# Designing a minibinder against chorismate mutase

Chorismate mutase is the enzyme that converts chorismate to prephenate on the way to phenylalanine and tyrosine. Our site on it is mostly helical, with nonpolar side chains lying among arginines and glutamates.

The target sequence, possibly a single domain: MTDAVSRAAQVLAEHRDSIDRLDAILVFTLAERFKHTQAVGRLKAEHALPPSDPTREESQIKRLSELAEMADLDPDFAKKFLNFIIQEVIQHHKQHQS

The starting binder, 87 residues long: GDKEIEAVVKDLVKQAKKHKGDGDKAHKAFKKILKKAAKKSLSKNIKKLLAILAMLLLMNVEEAPESAFKEIGDMFLPLLKEIAKNE

The predicted pose of the binder on its target:
Amino acid sequence: MTDAVSRAAQVLAEHRDSIDRLDAILVFTLAERFKHTQAVGRLKAEHALPPSDPTREESQIKRLSELAEMADLDPDFAKKFLNFIIQEVIQHHKQHQS
Amino acid sequence: GDKEIEAVVKDLVKQAKKHKGDGDKAHKAFKKILKKAAKKSLSKNIKKLLAILAMLLLMNVEEAPESAFKEIGDMFLPLLKEIAKNE
């Protein structure tokens, strides 16, 4: 009983540590992406370029969903995830152009 | 082992740098590396995490600098080694 509880607590702690480290990597990755899409948005505003590029966005989503399958991650989730990020980027680009 | 994991991480980062700005070429290169890695003596969980690393690199390949690709790989590698050690 006590050994089983202790072993369960250790397994839980290991999972939480992995999650925390993955969260840090995810935050870094998103922050880097946002930093550079913001710079692109400023260039779009300076050169009167459109805030979105649907063909490029569809290609990005398609490529990511294919890697998601290789990661055994639901491709529909991956599409929703990236689409959410892309829509946020587009909204920021529109804000630069007003 | 650790040496194999390190080699795959380095290859993914190298291809991200090589195809910086070109998501199509980077995507094709990542799939090739991951398919080759699928034949290696690595756990299923490690192979999935390598595919996740490829996804994170792909999300940044078109607009981020080469230093970001290296940093993503450098953050991911010790996590992969720790997970592999616990298996």

Every structure and binding outcome here is a computer prediction, and none has been measured. We compare each mutant with the baseline, the best design so far.

## The rim and the surroundings of target Arg63

Binder Glu71, in helix 4, rests against target Phe28. Would a colleague be right to expect weaker binding from E71Q?

No, predicted binding is comparable, and the baseline stays. Gln71 also lies against Phe28, and binder Ile52 picks up target Ala71. The contact apparently does not need a charge.

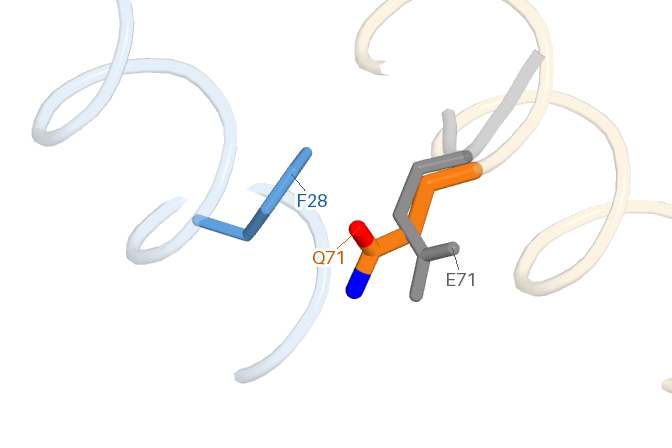
E71Q beside target Phe28, with the old side chain gray, the new one orange and target residues blue. Throughout, dashed lines are the polar contacts of just the one model drawn; the text counts only contacts that most of the models share.

Binder Ile33, in helix 2, makes no consistent target contact, while Leu58, in helix 3, meets target Arg63, Leu64 and Leu67. Gain, loss or no change from I33V/L58E?

A large predicted loss, with no reliable placement on the target. Valine might loosen the binder's own packing, but this pair cannot tell us which mutation matters.

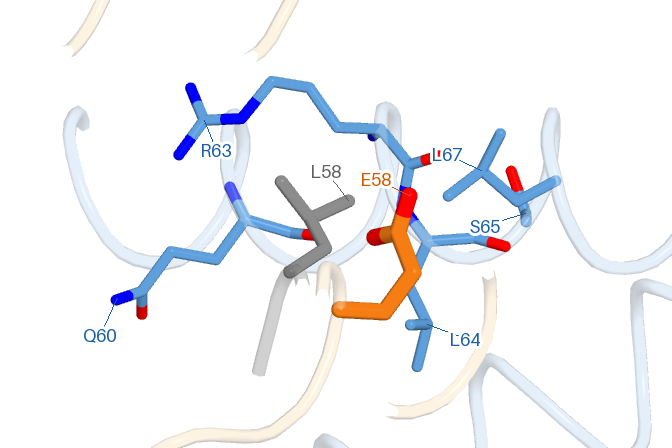
L58E, overlaid on the earlier pose, near target Arg63, Leu64 and Leu67.

Binder His27, in helix 2, touches target Arg63, Glu66 and Leu67, hydrogen-bonding to Glu66 and the Arg63 backbone. Met59, in helix 3, meets target Arg33, Leu64 and Phe81, with a backbone hydrogen bond to Arg33. Is H27N/M59Q likely to hurt?

Yes, the prediction is far worse, and the binding mode becomes uncertain. Losing the ring, or putting an amide in a largely nonpolar spot, could each be costly.

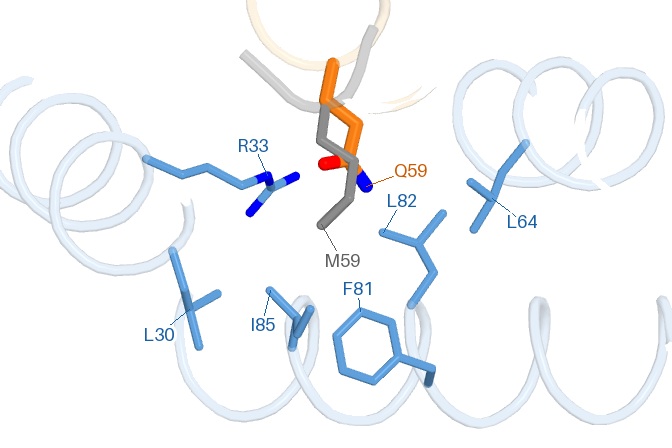
M59Q among target Arg33, Leu64 and Phe81.

In helix 2, binder Lys31 forms a salt bridge with target Glu66 and touches Met70, which binder Lys35 only grazes. Does K31F/K35M make binding tighter, looser or the same?

Much looser, by prediction, with no dependable complex. Phenylalanine cannot replace the salt bridge, a plausible cause, though both lysines change together.

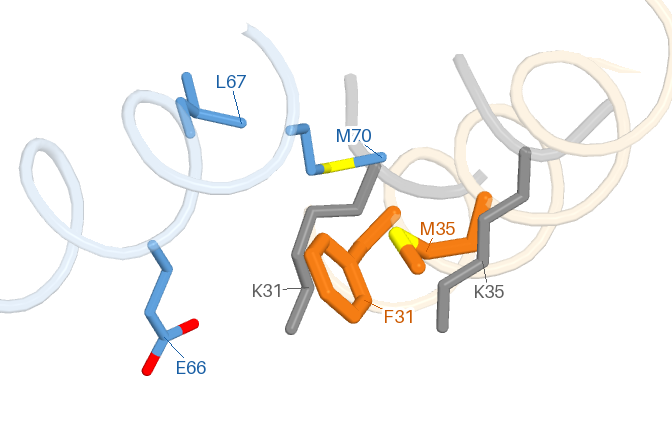
K31F/K35M, overlaid on the earlier pose, near target Glu66, Leu67 and Met70.

Binder Leu58 lies against target Arg63, Leu64 and Leu67. Glu62, in the loop after helix 3, forms salt bridges with target Arg56 and Arg63 and a hydrogen bond with Gln60. Does L58D/E62Y raise, lower or preserve binding?

It lowers predicted binding. Asp58 pairs with Arg63 and touches Leu67 but leaves Leu64, and Tyr62 merely rests on Arg56 and Gln60. Binder His27 and Asn60 lose their hydrogen bonds to the target backbone. The lost polar bonds may outweigh the new contacts here and elsewhere.

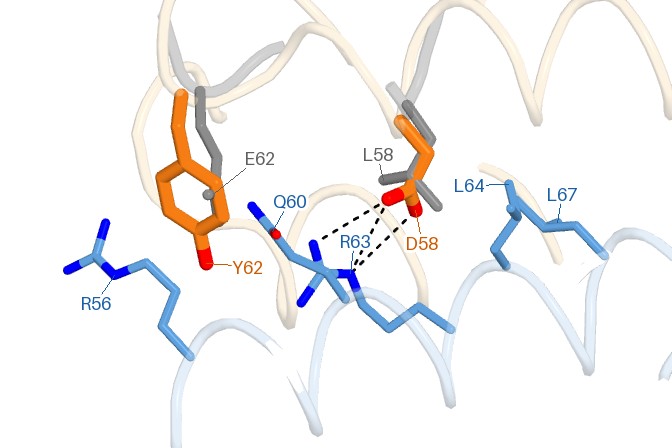
L58D/E62Y with target Arg56, Gln60, Arg63 and Leu67.

## Along the target's Ser18 to His36 helix, and across to Met70

In helix 3, binder Leu50 has no regular target contact, and Leu56 touches target Thr29. What is the verdict on L50F/L56F?

Beneficial in the prediction, so this mutant becomes the baseline. Phe56 reaches target Ile25 and Leu26 as well as Thr29, and binder Glu62 now also packs against target Arg56. Phe50 still makes no regular contact. The ring at 56 probably helps by covering more nonpolar surface, though neither mutation is tested alone.

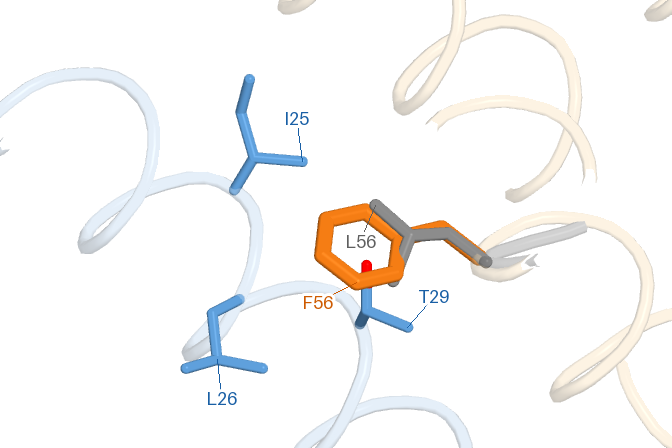
L56F against target Ile25, Leu26 and Thr29.

Binder Met59 sits against target Arg33 and Phe81, and Phe76, in helix 4, covers target Leu22 and Ile25. Is a skeptic right that M59W/F76R binds more poorly?

Yes, far more poorly by prediction, and no convincing arrangement emerges. Tryptophan may crowd its site, and arginine brings charge to a greasy patch. Either could be responsible.

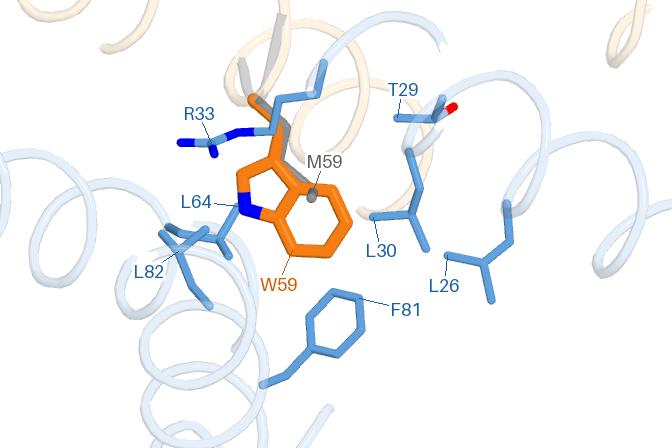
M59W, overlaid on the earlier pose, among target Arg33, Leu64 and Phe81.

Binder Leu34, in helix 2, touches target Met70. Leu79, in helix 4, touches target Ser18, Arg21 and Leu22. Should we expect gain, loss or no change from L34I/L79F?

A predicted loss. Both new residues keep the same partners, and binder Lys35 adds contact with Met70, so the contacts do not explain the decline.

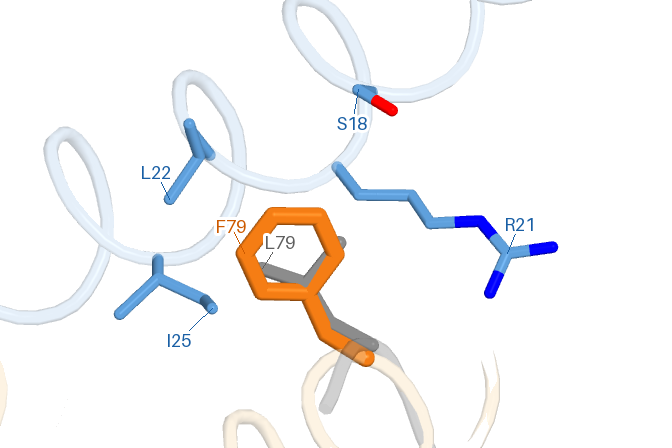
L79F beside target Ser18, Arg21 and Leu22.

Return to binder Lys31, the salt-bridge partner of target Glu66. Could you say whether K31D is likely to harm the interaction?

Yes, predicted binding falls sharply, and the binder's position is unresolved. Aspartate would face Glu66 with a like charge. Since the Phe31 mutant also fares badly, this position probably needs its positive charge.

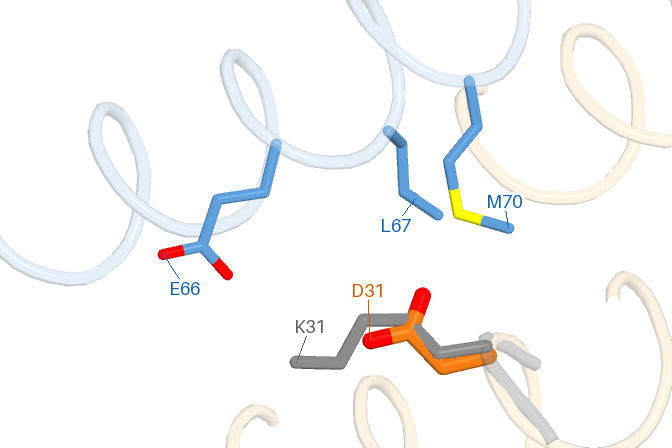
K31D near target Glu66, Leu67 and Met70.

Binder Ala68, in helix 4, lies against target Glu32. Tighter, looser or the same with A68D?

Looser, as modelled. Asp68 still touches Glu32, bringing negative charges together, and binder Asn60 loses its hydrogen bonds to the backbone of target Thr29 and Arg33. Repulsion may be shifting the local fit.

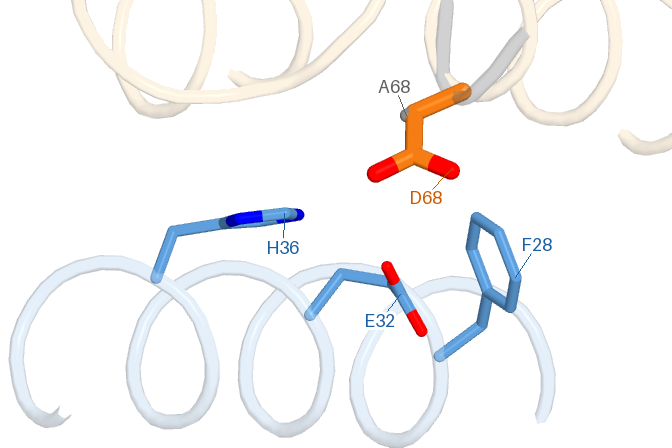
A68D near target Phe28, Glu32 and His36.

## The center of the interface

Binder Leu58 still meets target Arg63, Leu64 and Leu67. Does L58E alone raise, lower or preserve binding?

It raises predicted binding and joins L50F/L56F in the baseline. Glu58 keeps contact with Arg63 and Leu67 and hydrogen-bonds to the Leu64 backbone, although binder His27 loses its bond to the Arg63 backbone. Glutamate may have the length both to pack and to reach a polar partner. Suspicion for the earlier I33V/L58E result now falls on Val33, though the baseline has changed since then.

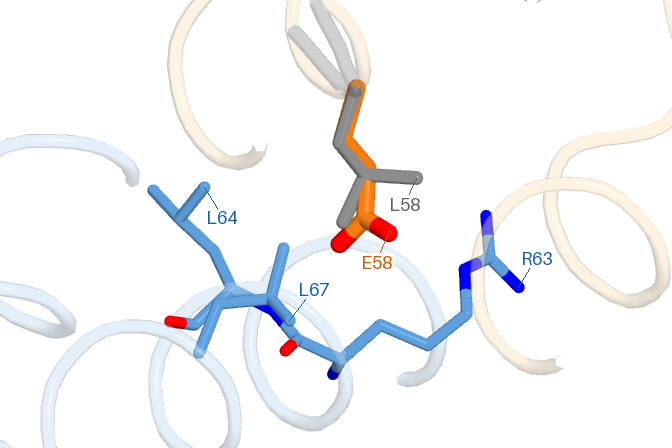
L58E with target Arg63, Leu64 and Leu67.

In helix 2, binder Asp24 forms a salt bridge with target Arg63, and Phe30 only brushes target Leu67. How would you judge D24H/F30L?

Strongly detrimental in the prediction, with no trustworthy bound structure. Histidine gives up the negative charge, and leucine may support the binder's fold less well. We cannot separate the two.

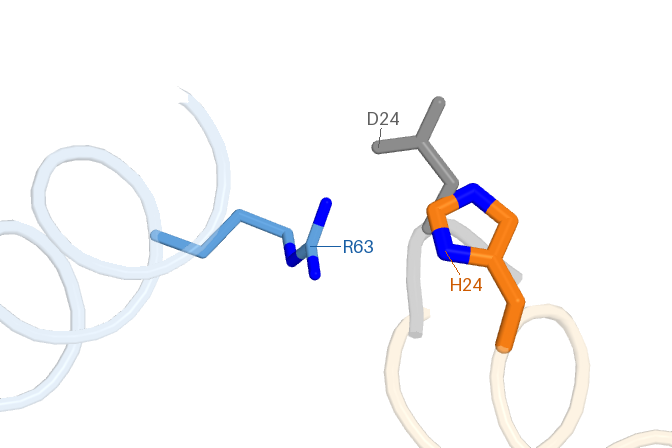
D24H, overlaid on the earlier pose, beside target Arg63.

Binder Asn60, in helix 3, hydrogen-bonds to the backbone of target Thr29 and Arg33 and packs against Arg33. Glu71 touches target Phe28. Suppose a colleague says N60K/E71D weakens binding: do you agree?

The prediction does, by a wide margin, and leaves the docking uncertain. Lysine would struggle to copy the amide's bonds and brings positive charge near Arg33, but the shorter Asp71 may contribute too.

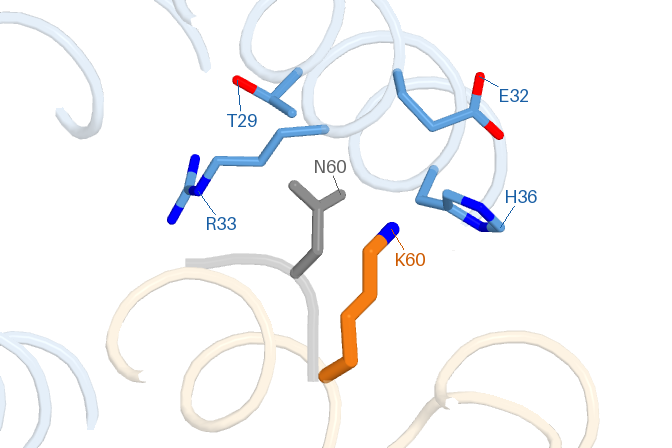
N60K near target Thr29, Glu32 and Arg33.

Binder Phe56 spans target Ile25, Leu26 and Thr29. Is F56Q a gain, a loss or neither?

A large predicted loss. Gln56 hydrogen-bonds to Thr29 but abandons Ile25 and Leu26. Binder Ile72 gains contact with Thr29, while Asn60 stops packing against target Arg33. Nonpolar coverage seems worth more here than a hydrogen bond.

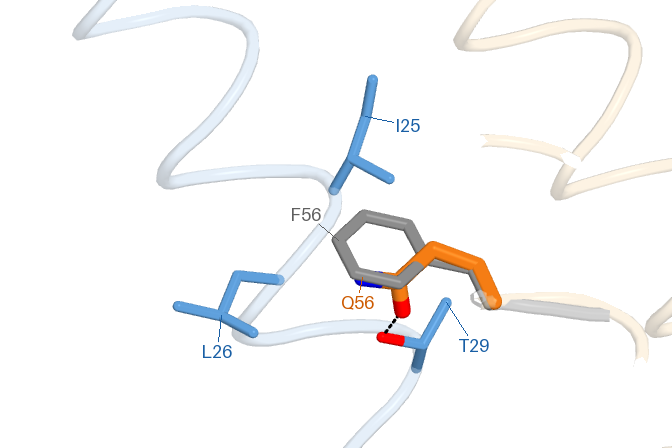
F56Q beside target Ile25, Leu26 and Thr29.

## The binder's loop and helix 4

Binder Glu62 engages target Arg56, Gln60 and Arg63, while Met75, in helix 4, covers target Ala24, Ile25 and Phe28. Might E62D/M75K hurt the interaction?

Yes, severely, according to the prediction. Asp62 keeps the same interactions, and binder Gly23 and Glu58 even gain bonds to Arg63. Lys75 retains Ile25 and Phe28 but loses Ala24. Its charge on a nonpolar patch is the likelier problem, though it is not tested alone.

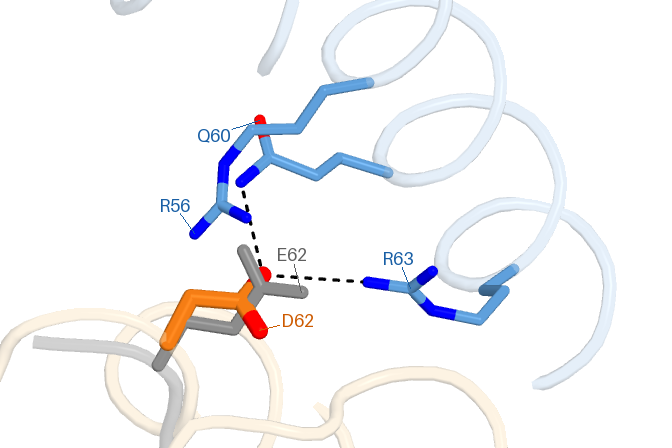
E62D with target Arg56, Gln60 and Arg63.

In helix 4, binder Ile72 rests on target Phe28, and Phe76 on target Leu22 and Ile25. Will I72N/F76T bind more tightly, more loosely or the same?

Far more loosely, by prediction, with no credible placement. Both mutations make the helix face more polar, probably weakening its hold on these hydrophobic residues.

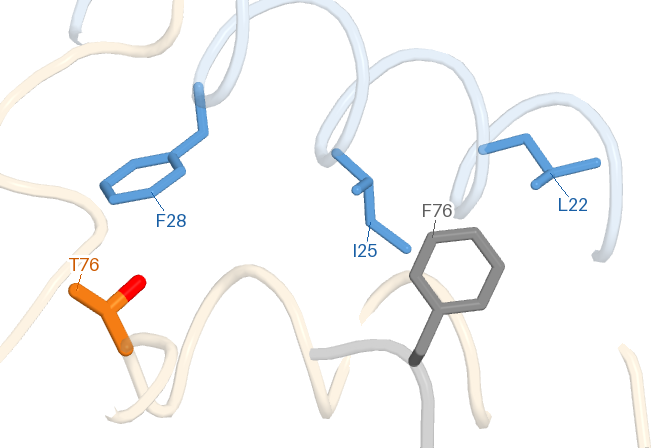
F76T, overlaid on the earlier pose, near target Leu22, Ile25 and Phe28.

Binder Glu62 bridges target Arg56 and Arg63, and Glu71 touches target Phe28. Does E62G/E71I raise, lower or preserve binding?

It greatly lowers predicted binding, and the geometry of the complex is in doubt. Glycine removes the side chain behind those salt bridges and may loosen the loop, although Ile71 could share the blame.

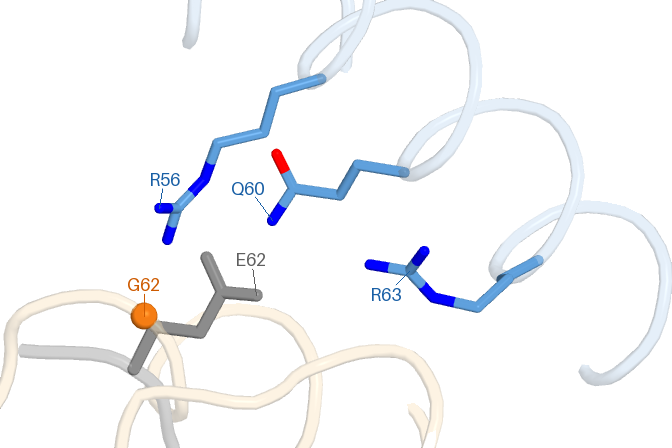
E62G near target Arg56, Gln60 and Arg63.

## What this target wants

The best design carries L50F/L56F/L58E. It is predicted to bind far better than the start, with a confidently modelled interface.

Its sequence: GDKEIEAVVKDLVKQAKKHKGDGDKAHKAFKKILKKAAKKSLSKNIKKLFAILAMFLEMNVEEAPESAFKEIGDMFLPLLKEIAKNE

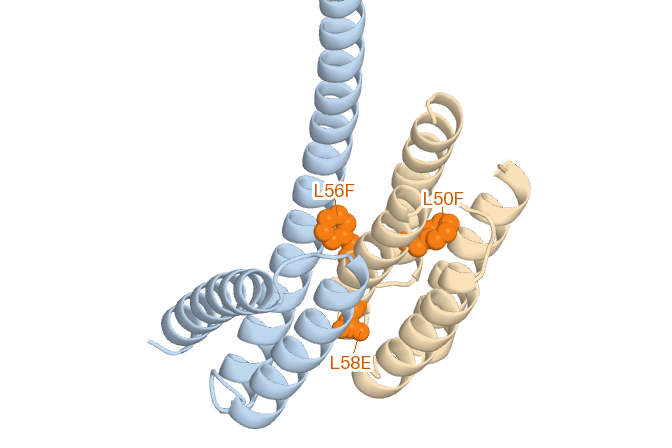
The final complex, with the target pale blue, the binder pale orange and the L50F/L56F/L58E side chains as orange spheres.

The predictions favor a broad hydrophobic face. Binder position 56 does best with an aromatic ring over target Ile25, Leu26 and Thr29. Binder Met59, Ile72, Met75 and Phe76 extend that face, though the evidence for them comes from paired mutations. Met55, never varied, covers target Leu64, Leu67, Ala68 and Leu73.

Around this face, the predictions favor matched polar partners: binder Lys31 opposite target Glu66, glutamate at binder 58 by the target's Leu64 backbone, and a small, uncharged residue at binder 68. More tentatively, they favor keeping acids at binder 24 and 62 for the target's arginines, His27 beside target Glu66, and Asn60 for its bonds to the target backbone. Binder position 71 accepts glutamate or glutamine.

They disfavor acids facing target Glu32 or Glu66, and polar or charged side chains over the nonpolar stretch from target Leu22 to Phe28.